Side-chain replacements in a minibinder against the ArsD repressor

The starting design was a 65-residue minibinder, modelled with its second and third helices lying against a mostly helical patch of the arsenical resistance operon trans-acting repressor ArsD. All structures and effects described here came from computation, and none was measured in an experiment.

Target sequence: MKTLMVFDPAMCCSTGVCGTDVDQALVDFSTDVQWLKQCGVQIERFNLAQQPMSFVQNEKVKAFIEASGAEGLPLLLLDGETVMAGRYPKRAELARWFGIPLDKVGLAPSGCCGGNTSCC

Starting binder sequence: QFPAIPAVLEAMRGDPQRQRNFRRLYDFMIRERSLAAYALMRKDILKVAPQYVDEFDRFARRVLN

On helix 2 of the binder, Asn21 hydrogen-bonded to the backbone of target Gln50, a loop residue, and rested against target Pro52. Binder Arg24 lay on target Met53, binder Leu25 on target Pro52 and Val56, and binder Phe28 across target Met53, Val56 and Gln57. On helix 3, Leu35 met target Glu66, Ala36 sat against target Val56 and Lys62, and Leu40 reached a hydrophobic group formed by target Leu48, Val56 and Ile65. Binder Lys43 lay along target Ala70 and formed a salt bridge with target Glu71. Each variant below was made from the current lead, meaning the top-ranked design at that point, and compared with it.

The replacement Q17L, in binder helix 2, was strongly favored by the calculation. Gln17 had only grazed target Gln50, whereas Leu17 settled against it. Leucine suits a helix and can cover the methylene groups of a glutamine without burying polar atoms of its own, which may explain the gain. This variant became the current lead.

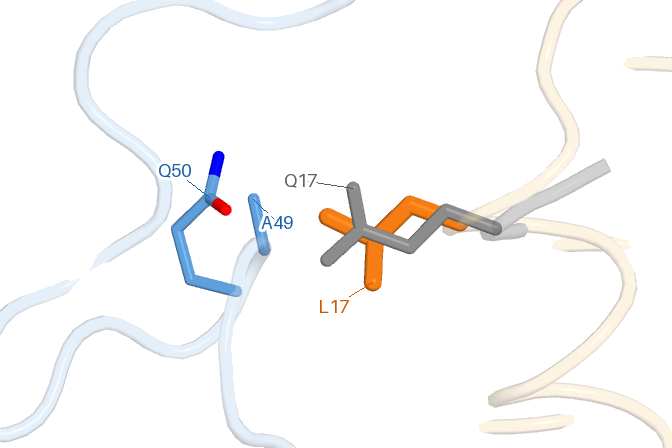
Q17L is shown beside target Ala49 and Gln50, with the old side chain in gray, the new one in orange and the target residues in blue. Only one of the repeated predictions is pictured each time, with dashes for its possible hydrogen bonds; the text counts only contacts that most of the models share.

N21W, one turn along the same helix, was predicted to be highly deleterious. Binder Asn21 had bonded to the backbone of target Gln50 and touched target Pro52, but the tryptophan variant could not be placed reliably on the target, so its contacts were unknown. A bulky indole probably could not reproduce the close polar contact of a small amide. Asn21 was retained.

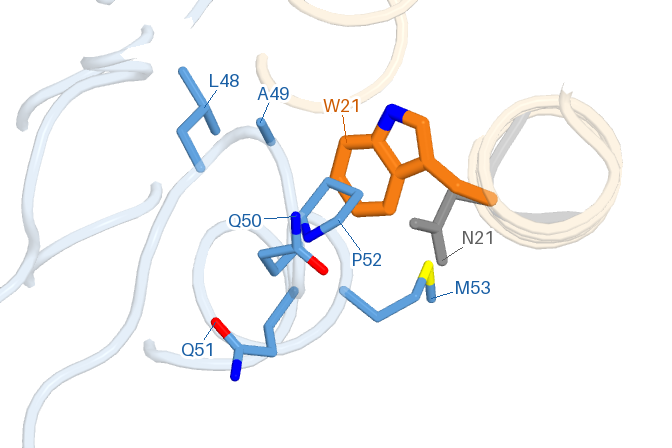
N21W is superimposed on the earlier design's pose, near target Leu48, Ala49, Gln50, Gln51, Pro52 and Met53.

In binder helix 3, L40F underperformed in silico by a wide margin. Leu40 lay against target Leu48 and Val56 in the current lead, and with phenylalanine there no dependable binding mode emerged. Both residues are hydrophobic, so the likely difficulty was shape, with a flat, rigid ring needing more room than the site offered. The current lead kept its leucine.

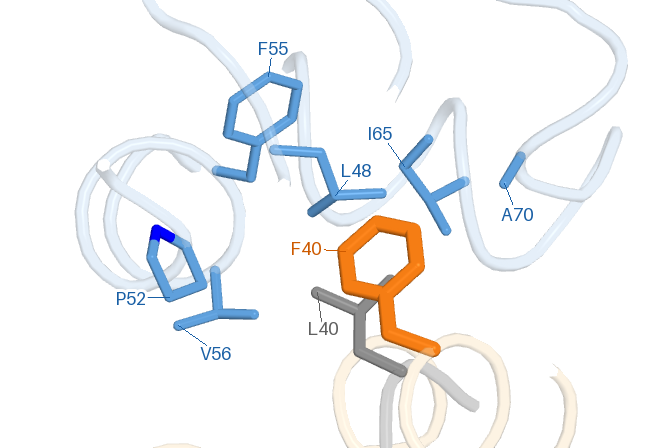
L40F is shown with target Leu48, Pro52, Phe55, Val56, Ile65 and Ala70.

The calculation heavily disfavored N21I, in helix 2, and the variant was set aside. Its position on the target was uncertain. Isoleucine is much closer to asparagine in size than tryptophan is, but its side chain cannot hydrogen-bond to the backbone of target Gln50. Taken together, the two replacements suggested that binder position 21 needed polarity as well as compactness.

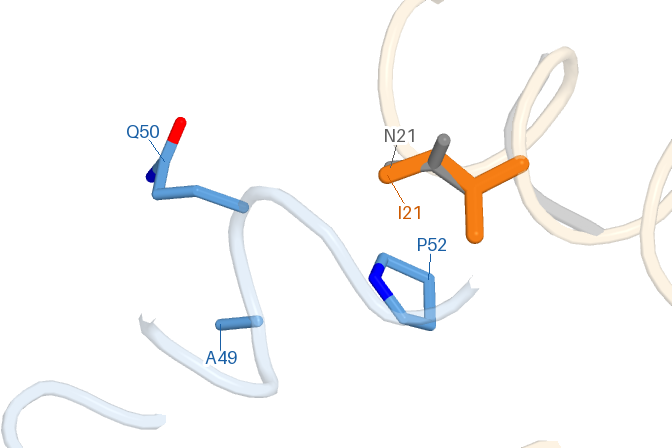
N21I is overlaid on the earlier design's pose, next to target Ala49, Gln50 and Pro52.

A37W, in helix 3, was expected to reduce affinity sharply. Binder Ala37 made only glancing contact with target Val56, and the tryptophan variant gave no trustworthy model of the complex. A residue that contributes little contact does not necessarily have free space beside it, and here the large ring may have kept the helix from seating. Alanine stayed.

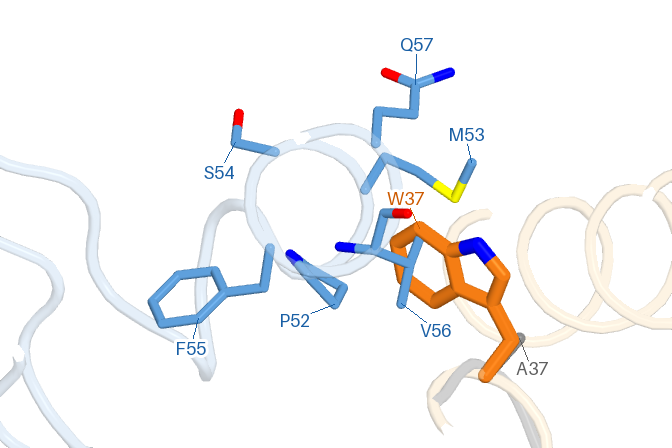
A37W is placed on the earlier design's pose, with target Pro52, Met53, Ser54, Phe55, Val56 and Gln57.

Shortening binder Leu40 with L40V was predicted to be damaging. Valine still reached target Leu48 but lost the contact that leucine had made with target Val56. Being one carbon shorter and branched nearer the backbone, it apparently could not span the hydrophobic patch. The penalty was milder than with phenylalanine, but the replacement was not kept.

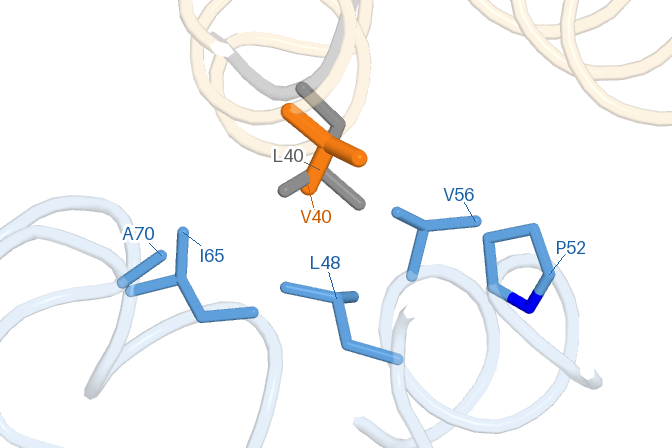
L40V appears among target Leu48, Pro52, Val56, Ile65 and Ala70.

A39I, at the neighboring position in helix 3, outperformed the current lead in silico. Binder Ala39 had scarcely reached target Ile65, while Ile39 fitted against both Ile65 and Glu66 of the target. The larger aliphatic group plausibly filled a gap between the helices, covering a hydrophobic side chain and the nonpolar stem of the glutamate. The current lead now carried Q17L and A39I.

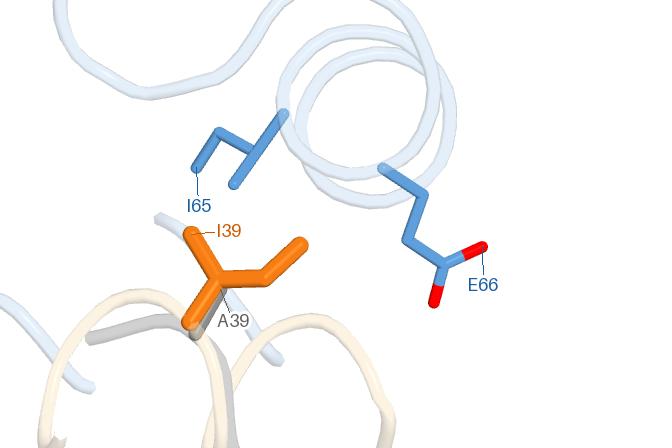
A39I is shown facing target Ile65 and Glu66.

Made together in helix 3, L35R and K43R were predicted to be beneficial. Binder Arg35 lay against target Glu66 as leucine had, and binder Arg43 preserved the lysine's contact with target Ala70 and its salt bridge to target Glu71. The unchanged partners did not explain the gain. A positive charge near Glu66 may have helped, as may a broader charged group facing Glu71, but neither replacement was tested alone. Both entered the current lead.

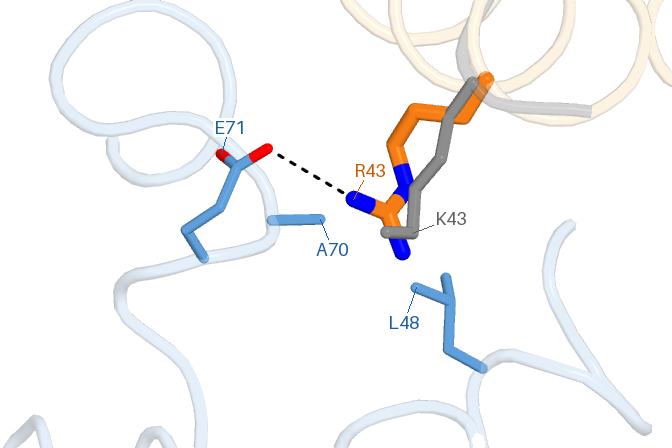
K43R is shown with target Leu48, Ala70 and Glu71.

A variant combining F28Y in helix 2 with L40E in helix 3 was strongly disfavored by the calculation. In the current lead, binder Phe28 covered target Met53, Val56 and Gln57, and binder Leu40 touched target Leu48, Val56 and, once again, Ile65. No reliable arrangement was found for the variant. Burying a carboxylate among hydrophobic residues is costly, which made the glutamate a suspect, although this variant alone could not separate the two effects. Neither replacement was adopted.

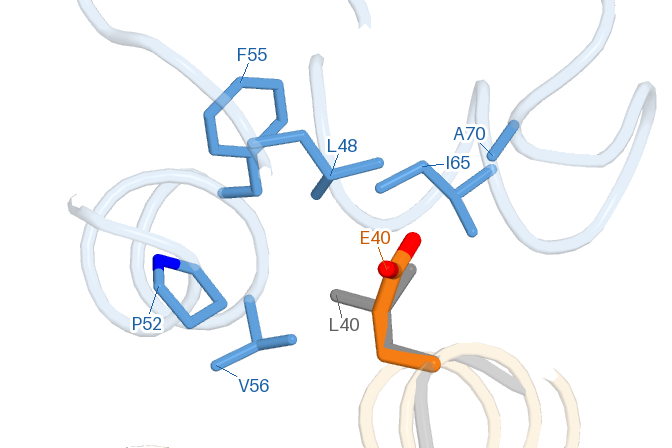
L40E is superimposed on the earlier design's pose, among target Leu48, Pro52, Phe55, Val56, Ile65 and Ala70.

On its own, L40K was predicted to be severely damaging. The binder's leucine had nestled among target Leu48, Val56 and Ile65, and with lysine the complex could not be modelled with any certainty. Lysine has a long nonpolar stem, but its charged tip would presumably have had to shed water with no acidic partner to compensate. Leu40 remained in place.

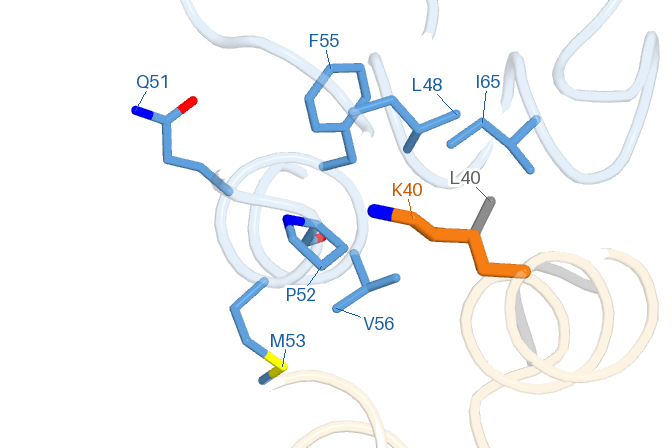
L40K is overlaid on the earlier design's pose, with target Leu48, Gln51, Pro52, Met53, Phe55, Val56 and Ile65.

With F28I in helix 2, the binder underperformed badly in silico. Isoleucine held on to target Met53 but no longer reached target Val56 or Gln57. In helix 3, binder Ala36 gained contact with target Ile65 while binder Leu40 lost it. The short, branched side chain seemed unable to cover the stretch of target helix that an aromatic ring had spanned, and the current lead was unchanged.

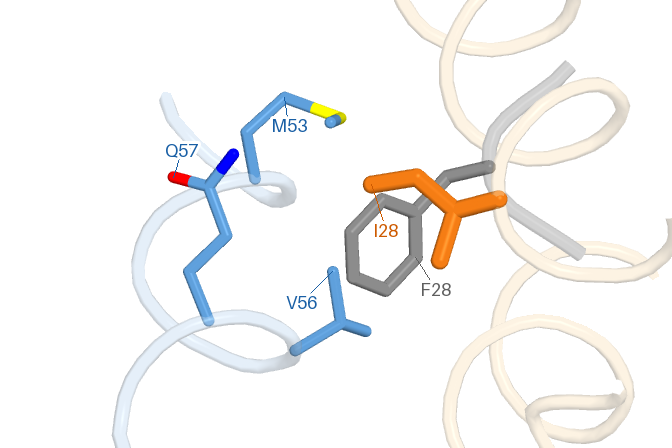
F28I is shown against target Met53, Val56 and Gln57.

K47R, farther along helix 3, was predicted to be neutral. Binder Lys47 had no persistent contact with the target, and Arg47 merely brushed target Ala10. Exchanging one positive side chain for another at the rim of the interface probably altered too little to matter. The replacement was not carried forward.

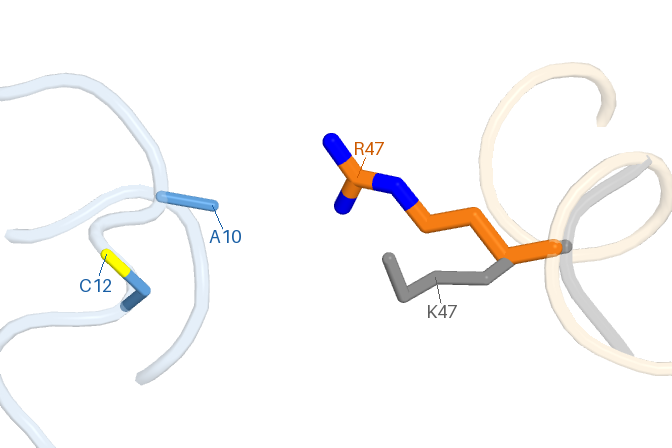
K47R appears near target Ala10 and Cys12.

The pairing of R24W in helix 2 with I39Y in helix 3 was expected to reduce affinity greatly. Binder Trp24 extended the arginine's contact with target Met53 to Val56 and Gln57. Binder Tyr39 stayed on target Ile65, exchanged Glu66 for Gly69 and Ala70, and hydrogen-bonded to the target's Ala70 backbone and to Glu71. Elsewhere, binder Leu25 and Phe28 both lost the contact with target Met53 that they had in the current lead, and binder Ala36 replaced Leu40 against target Ile65. The large rings may have won their contacts at the expense of existing packing, though the blame could not be assigned to either alone. Both were dropped.

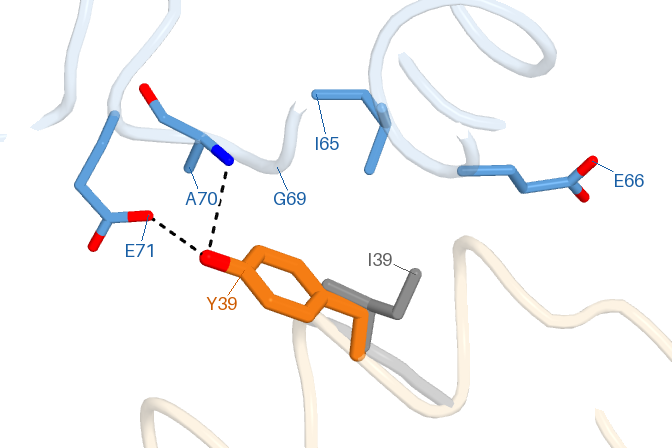
I39Y is shown with target Ile65, Glu66, Gly69, Ala70 and Glu71.

Enlarging the ring at binder position 28 with F28W was predicted to be tolerated, ranking about level with the current lead. Tryptophan covered target Met53, Val56 and Gln57, as phenylalanine had. Contact with target Ile65 again passed from binder Leu40 to Ala36, which suggested that this shift was not in itself the source of the penalties seen with it earlier. The extra bulk brought no evident advantage, and Phe28 was kept.

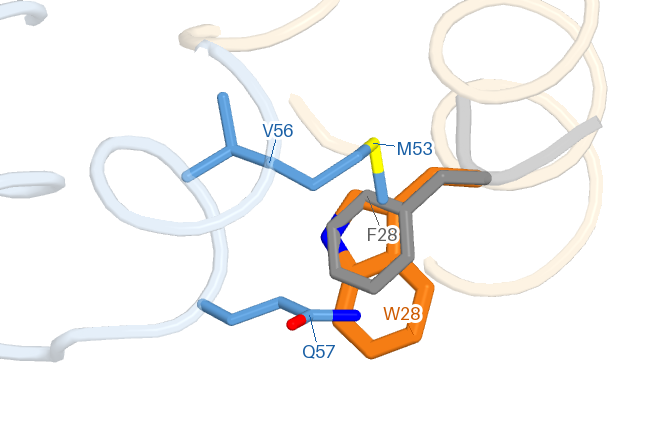
F28W is drawn alongside target Met53, Val56 and Gln57.

For A37I, in helix 3, the predicted effect was strongly deleterious. Binder Ile37 made full contact with target Val56, which alanine had only skimmed, but its neighbor Ala36 lost Val56 and picked up target Ile65. As with tryptophan at this position, the added bulk may have pushed the helix out of its preferred seat. The current lead retained Ala37.

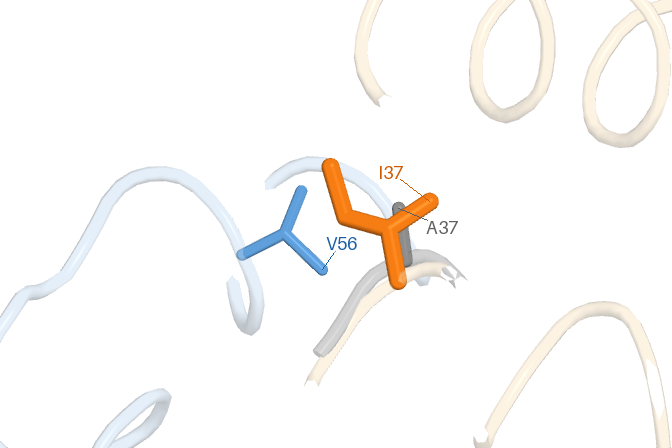
A37I is shown next to target Val56.

F28Y alone was neither favored nor disfavored by the calculation, and the current lead stood. The binder's tyrosine lay over target Met53, Val56 and Gln57 just as phenylalanine had, so the ring appeared to matter and the hydroxyl little. This result also pointed to L40E as the likely cause of the large loss when the two replacements were combined.

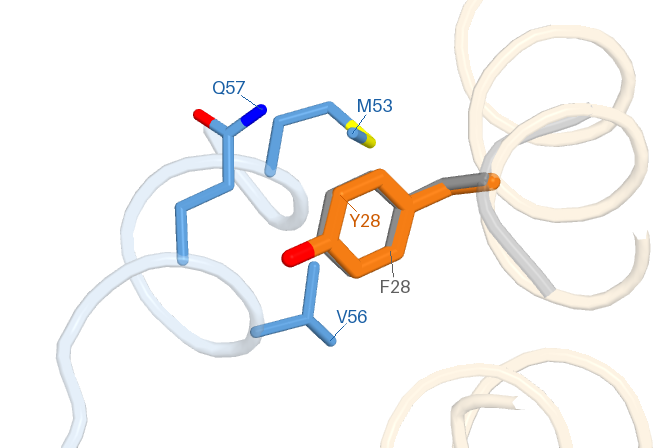
F28Y is shown with target Met53, Val56 and Gln57.

The best design overall carried Q17L, L35R, A39I and K43R. It far outperformed the starting design in silico, and its interface was predicted with confidence.

Final binder sequence: QFPAIPAVLEAMRGDPLRQRNFRRLYDFMIRERSRAAYILMRRDILKVAPQYVDEFDRFARRVLN

Beyond the contacts added by Leu17 and Ile39, binder Leu25 now also touched target Met53, and binder Ala36 lay against target Glu66 and hydrogen-bonded to it through its own backbone.

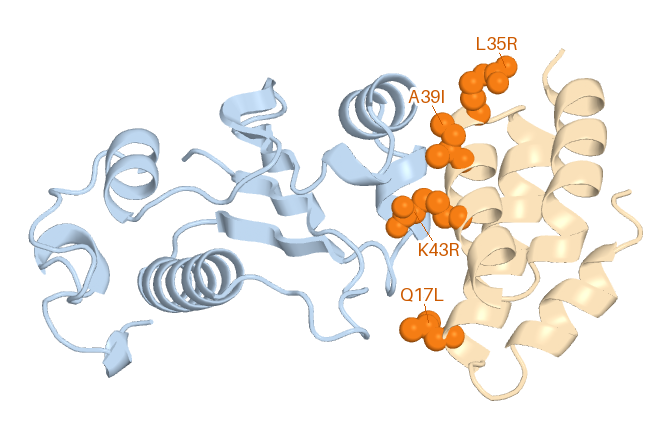
The whole final complex is shown with the target in pale blue, the binder in pale orange and the side chains that differ from the start as orange spheres.

Overall, the predictions favored a binder that covered target Leu48, Pro52, Met53, Val56 and Ile65 with closely fitted nonpolar side chains. Binder position 40 called for leucine, since shorter, aromatic and charged alternatives all ranked lower. Position 28 called for an aromatic ring, with phenylalanine, tyrosine and tryptophan about equal and isoleucine far behind. Leucine at 17 and isoleucine at 39 usefully extended the packing onto target Gln50 and onto target Ile65 and Glu66, respectively. Binder Arg24, Leu25 and Ala36 also carried the interface, but their preferences were not tested individually.

Around that core, the predictions favored asparagine at binder position 21, bonded to the backbone of target Gln50, and arginines at 35 and 43, assessed only as a pair, facing target Glu66 and Glu71. They argued against hydrophobic replacements at binder position 21, added bulk at 37, charge at 40, and the combination of large aromatics at 24 and 39. Extra contacts appeared to help only where the existing fit was preserved.